The target was a cyanovirin-N family protein from leotiomyceta.

Target sequence: MTFYHTAEDIHIDDGHVLKARLQKADGEWEDAEIDLNNHIGNDNGNFVWDGENFSESAEDIHFALEGDGDVPVLRATLMDVEGNGQARDLNLGERISNQDGSFCYGEHSHSGID

Starting minibinder sequence: RVYRIDLPKGLRLVFRVVLEENGLRLPFILVLPNGRILPVRIKSLEVRREGNTYRYLLPIRTKDEKYASIKNLEIEVKVEGDKVTASARVLN

All structures and outcomes described here are model predictions, not experimental results.

The first variant combined R12V and F15Y in the binder's second strand and was predicted to leave binding essentially unchanged. Neither arginine nor valine at position 12 held a lasting contact with the target, and the added hydroxyl at position 15 left the ring just grazing target M79. The starting design remained the parent, the best design so far and the basis for the next variant.

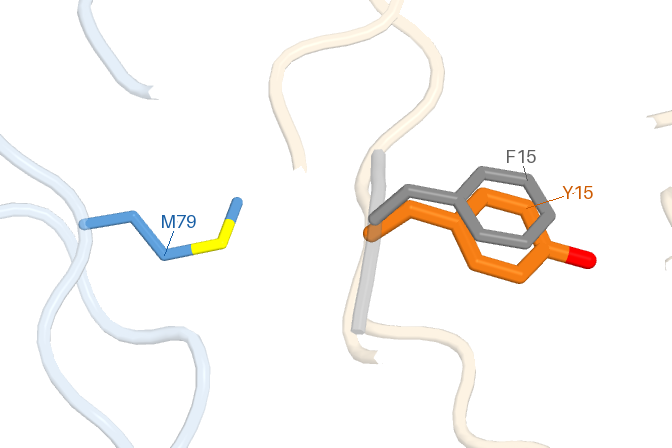
F15Y beside target M79, with the old side chain in gray, the new one in orange and target residues in blue. Here and below, any dashes link polar atoms that lie close in one sampled model; a bond that most other predictions lack is treated as absent in the text.

The loop substitution I37Q was predicted to improve binding. Isoleucine had rested against target N42 and V81, whereas glutamine hydrogen-bonded to the backbone of target N42 and N44. Its amide probably suited these backbone groups better than a hydrocarbon could, enough to outweigh the loss of binder F28's packing against target E56 and of binder V40's backbone hydrogen bond to target N53. This variant became the parent.

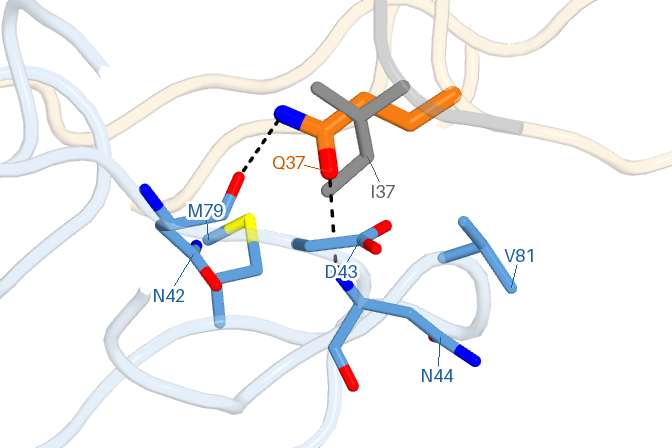
I37Q with target N42, D43, N44, M79 and V81.

E50D, in the fifth strand, was predicted to be neutral. The substitution shortened the side chain while preserving its charge, and neither residue engaged the target consistently. The parent was retained.

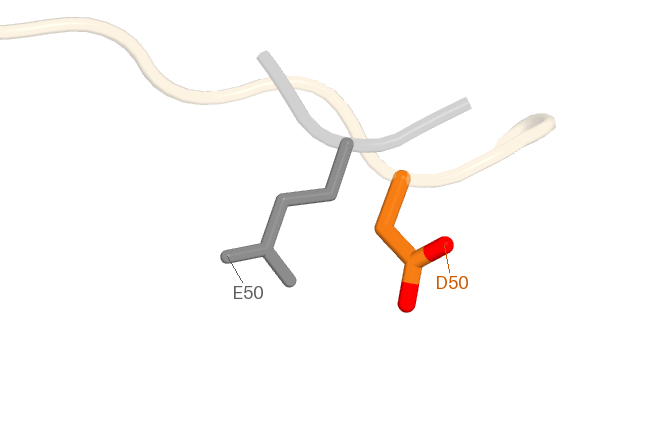
E50D, with no target residue near enough to be drawn.

For F28Y, in the fourth strand, the predicted effect was negligible. The backbone hydrogen bond to target E56 persisted, and tyrosine also leaned against that residue. Binder V40 regained its bond to target N53 and binder R41 met target E52, while binder R25 lost a hydrogen bond to the backbone of target S55. These shifts brought no net benefit, and the substitution was not adopted.

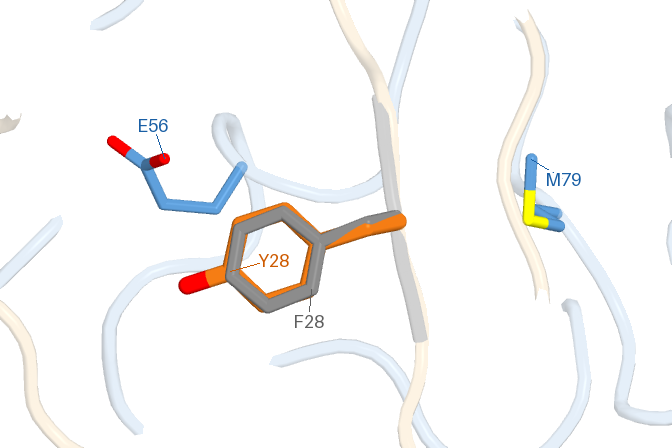
F28Y with target E56 and M79.

R16P, in the second strand, was predicted to impair binding severely. Arginine had formed a salt bridge with target E59 and lain against target M79; with proline, the binder could not be placed reliably. Proline lacks both the charge and the backbone NH used in strand pairing, so the damage may have involved the fold as well as the interface. The parent stood.

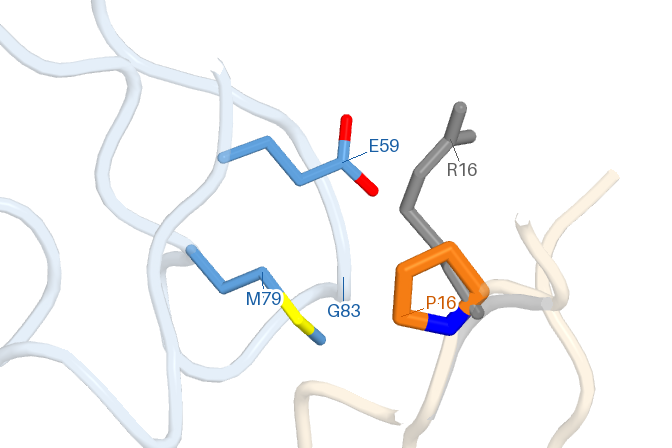
R16P with target E59, M79 and G83.

Together, I29V in the fourth strand and L45K in a loop were predicted to be advantageous. Valine kept isoleucine's contact with target M79 but no longer reached V81. Leucine 45 had made no persistent contact, whereas lysine formed a salt bridge with target E56. Binder R41 also settled against target E52, and binder R25 lost its bond to the backbone of target S55. The new charge pair was a plausible source of the gain, although neither substitution was tested alone. Both were carried forward.

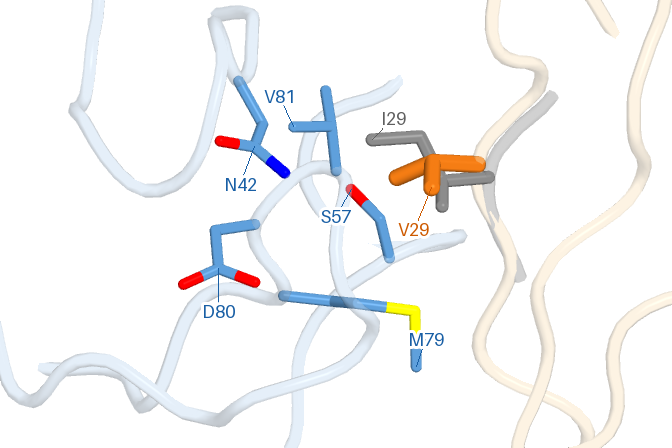
I29V with target N42, S57, M79, D80 and V81.

The loop substitutions Q37R and R41K had a strongly negative predicted effect. Arginine 37 kept the hydrogen bond to the backbone of target N42 but not that to N44. At position 41, packing and a salt bridge with target E52 gave way to a glancing contact with N53, and binder P27 lost touch with target E59. Conserving the charge at 41 had not conserved its contacts, though the damage could not be divided between the substitutions. Neither was kept.

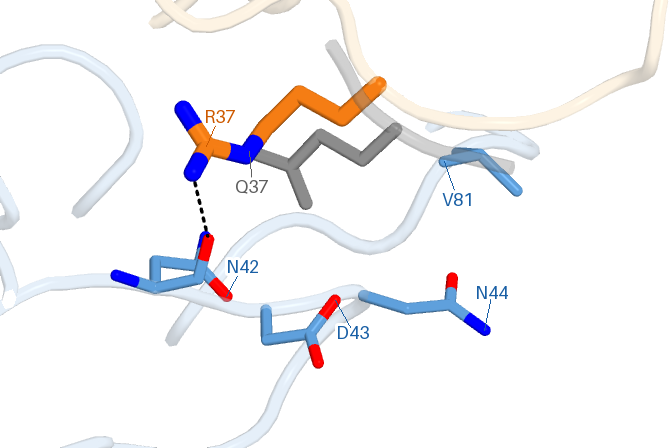
Q37R with target N42, D43, N44 and V81.

A variant carrying L26K and I42Y, both in loops, was predicted to impair binding greatly. The local contacts changed little: residue 26 still brushed target E56, and residue 42 still lay against it. However, binder K45 lost its salt bridge to E56. The larger ring or the additional lysine may have disturbed that pairing, and the parent was left unchanged.

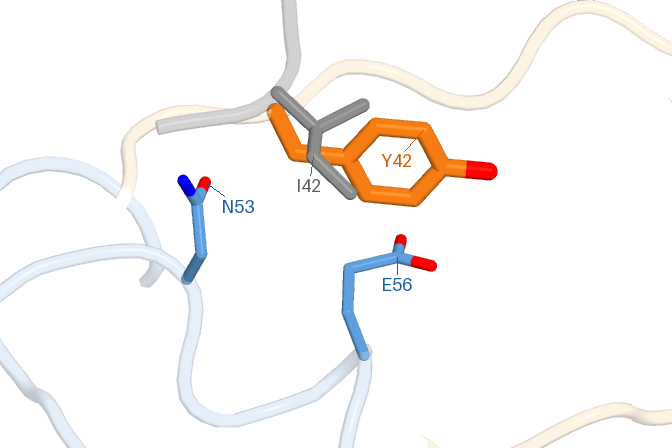
I42Y with target N53 and E56.

F15D, in the second strand, was predicted to be highly damaging and was discarded. Phenylalanine had only skimmed target M79, yet the aspartate variant yielded no dependable binding arrangement. Since tyrosine had been tolerated here, an aromatic ring may have supported the binder's own structure. A negative charge may also have been unwelcome near this acidic target.

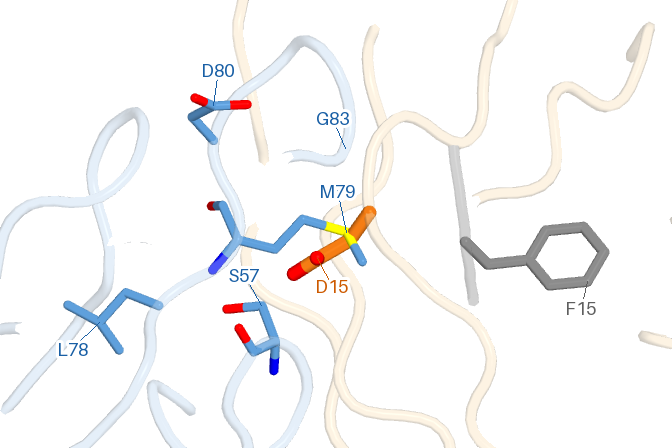
F15D laid onto the parent's pose, with target S57, L78, M79, D80 and G83.

When V29I was paired with Q37T, the predicted effect was strongly negative. Isoleucine extended the contact at position 29 from target M79 to S57 and V81, but threonine lost glutamine's backbone hydrogen bonds and only grazed target N42, D43, N44 and V81. Binder R36 gained a salt bridge with target D43, while binder V18 and R41 lost their packing against target E59 and E52, respectively. The added contacts apparently could not compensate, and the parent was retained.

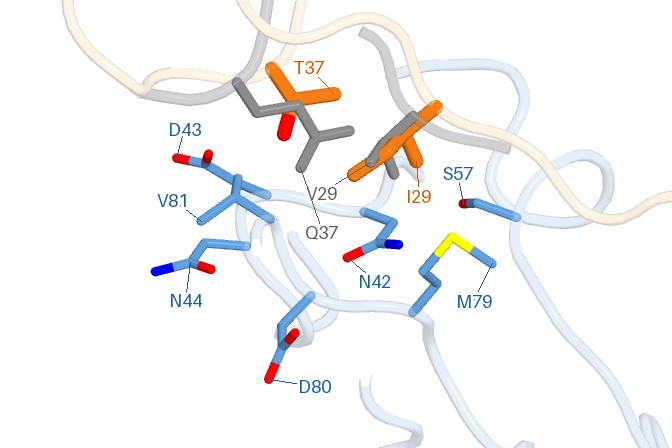
V29I and Q37T with target N42, D43, N44, S57, M79, D80 and V81.

V29W and V31F, both in the fourth strand, were together predicted to impair binding severely. The valines had sat against target M79 and V81, respectively, and with aromatic residues in their place no reliable complex emerged. This small hydrophobic patch probably lacked room for so much bulk, although either ring might have been responsible. The valines stayed.

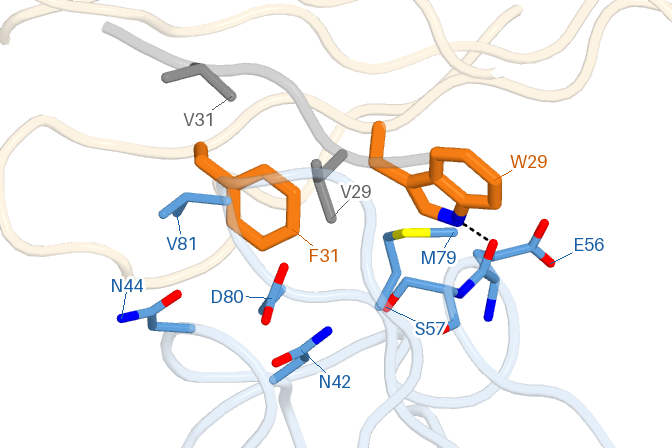
V29W and V31F with target N42, N44, E56, S57, M79, D80 and V81.

The charge reversals E20R, in the second strand, and K43E, in a loop, were jointly predicted to improve binding. Glutamate 20 had held no stable contact, whereas arginine formed salt bridges with target E59 and D60. Residue 43 did not engage the target in either form. Binder R25 gained packing and a salt bridge with target E59, while binder R16 exchanged its bridge to E59 for a hydrogen bond to the backbone of target G83. The contacts suggested that a positive charge facing this acidic loop drove the gain, but E20R was not isolated. Both substitutions entered the parent.

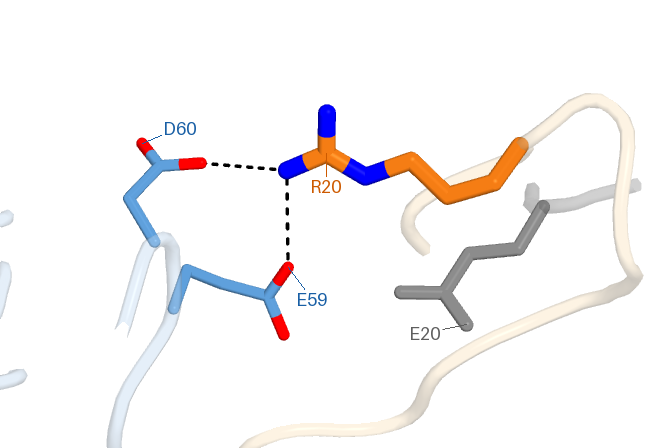
E20R with target E59 and D60.

R36K with Q37L, at adjacent loop positions, was predicted to be very damaging. Lysine lost the faint contact that arginine had made with target V81. Leucine lay against target N42 and V81 but could not reproduce glutamine's hydrogen bonds. The bonds from binder R16 to target G83 and from the backbone of binder I42 to target N53 also disappeared, suggesting a wider disturbance. The pair was not adopted.

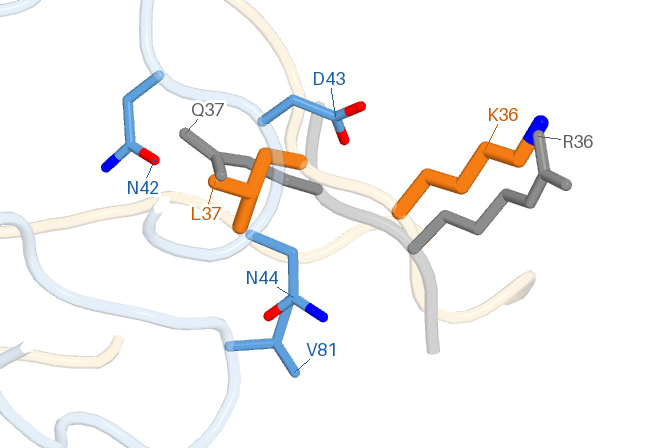
R36K and Q37L with target N42, D43, N44 and V81.

The predicted effect of I42N, in a binder loop, was positive. Asparagine preserved isoleucine's backbone hydrogen bond to target N53 and its packing against target E56, and added a side-chain hydrogen bond to N53. A compact amide appeared to fit this polar surface better than isoleucine, or than the bulky tyrosine tried earlier alongside L26K. This variant became the parent.

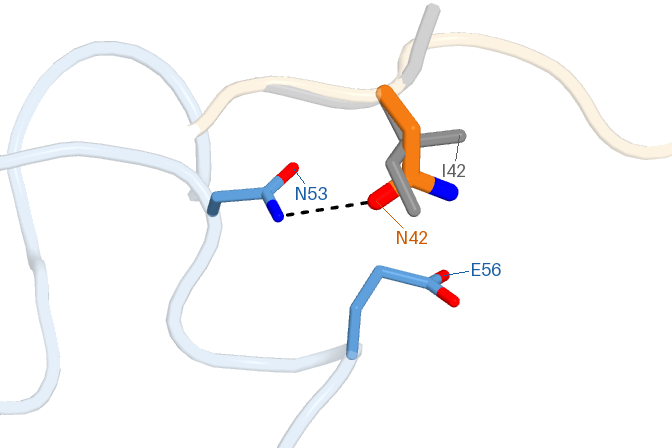
I42N with target N53 and E56.

On its own, Q37L was predicted to impair binding greatly. Leucine again replaced hydrogen bonds to the backbone of target N42 and N44 with packing against N42 and V81, much like the original isoleucine. Binder R41 also lost its contacts with target N37 and N38, so glutamine may have helped to position the whole loop. Q37L was thus sufficient for a large predicted loss without R36K, and glutamine was kept.

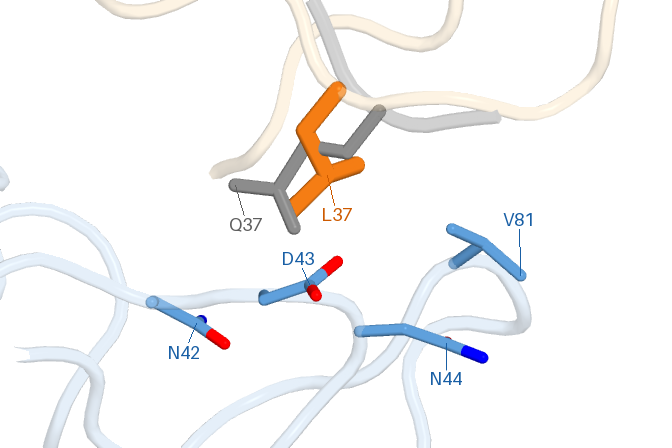
Q37L with target N42, D43, N44 and V81.

Q37T alone had a strongly negative predicted effect. Threonine hydrogen-bonded to the backbone of target N44 but not to that of target N42, and binder N42 lost its backbone bond to target N53. Polarity was evidently not enough. Of the residues tried at position 37, only glutamine seemed to have the reach and geometry to engage both target residues, and it remained in the parent.

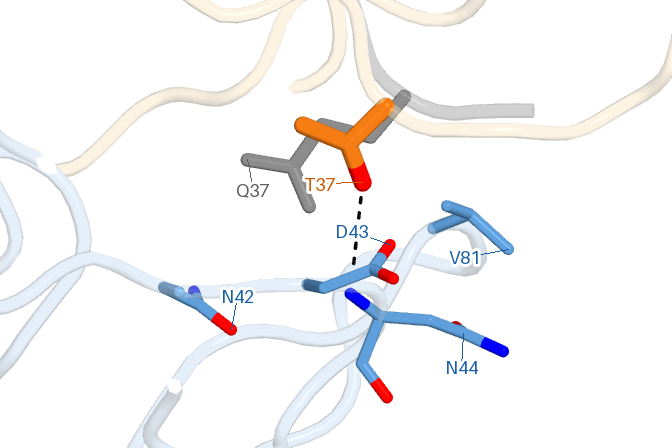
Q37T with target N42, D43, N44 and V81.

R41H was predicted to impair binding. In the parent, this loop arginine formed salt bridges with target D35 and E52, hydrogen-bonded to target N38 and the backbone of N37, and lay against N37, E52 and N53. Histidine retained only the packing against E52. Being shorter and mostly uncharged, it probably could not span this polar network, and it was not carried forward.

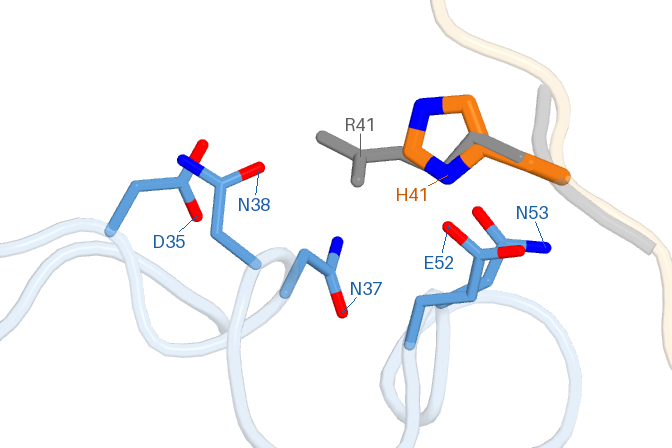
R41H with target D35, N37, N38, E52 and N53.

R41Y was predicted to be severely damaging. Tyrosine likewise kept only the contact with target E52, giving up the salt bridges and hydrogen bonds. The contacts did not explain why it fared worse than histidine. Both results, and the earlier variant containing lysine, were consistent with a preference for arginine's long, charged side chain and its broad hydrogen-bonding end. The parent was unchanged.

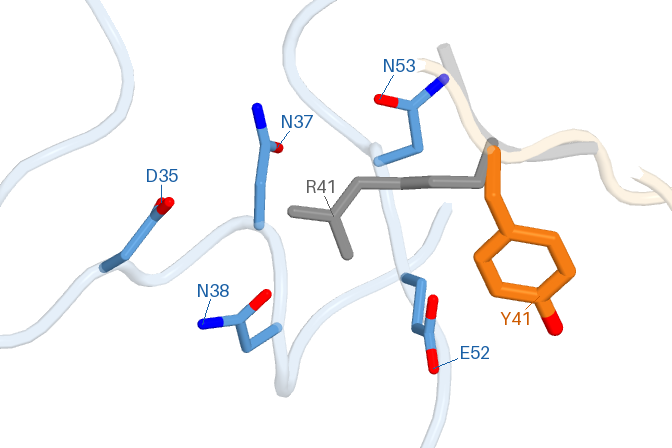
R41Y with target D35, N37, N38, E52 and N53.

Combining V29I with the loop substitution V40A was predicted to impair binding markedly. Isoleucine contacted target V81 instead of M79, and alanine lost valine's backbone hydrogen bond to target N53, leaving only a marginal contact. Binder V18 lost its packing against target E59, binder R20 its salt bridge with D60, and binder R41 its bond to the backbone of N37. These scattered losses suggested a shift in how the binder sat, which could not be assigned to either substitution. The parent was retained.

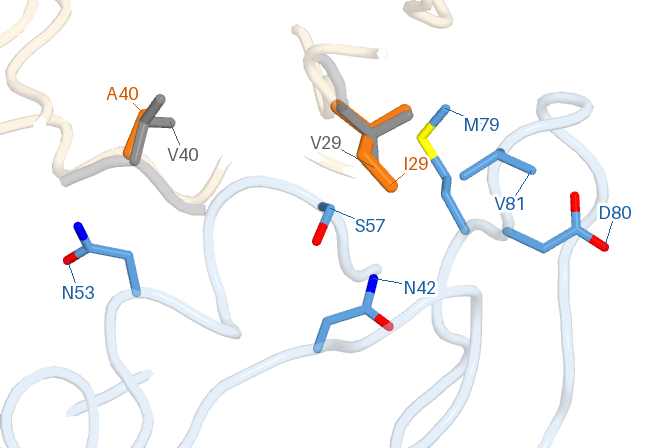
V29I and V40A with target N42, N53, S57, M79, D80 and V81.

The best design overall carried E20R, I29V, Q37 in place of I37, I42N, K43E and L45K. It was predicted to bind far better than the starting design, with a confidently modelled interface.

Final sequence: RVYRIDLPKGLRLVFRVVLRENGLRLPFVLVLPNGRQLPVRNESKEVRREGNTYRYLLPIRTKDEKYASIKNLEIEVKVEGDKVTASARVLN

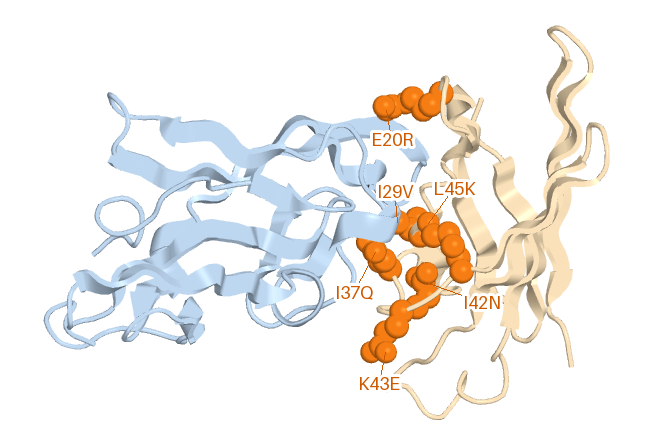
The final complex, with the target in pale blue, the binder in pale orange and the side chains that differ from the start as orange spheres.

Overall, the predictions favored a binder that met the target's acidic residues with long, positive side chains: R41 at target D35 and E52, K45 at E56, and R20 and R25 at the loop bearing E59 and D60. They also favored well-placed amides, with glutamine at binder position 37 reaching the backbone of target N42 and N44, and asparagine at binder position 42 pairing with target N53. Modest hydrophobic residues, binder V29 and V31, covered target M79 and V81. Backbone hydrogen bonds from binder F28 to target E56 and from binder V40 to target N53 completed the interface, along with bonds from binder R4 and R16 to the backbone of target E82 and G83.

The predictions disfavored leucine or threonine at binder position 37, histidine or tyrosine at 41, proline at 16, and aspartate in place of an aromatic ring at 15. Added bulk at 29, 31 or 42, alanine at 40, arginine at 37 and lysine at 41 also warranted caution, although each appeared only in paired substitutions. Extra positive charge or size was not enough in itself: the favored side chains were those whose length and chemistry matched a particular partner on the target.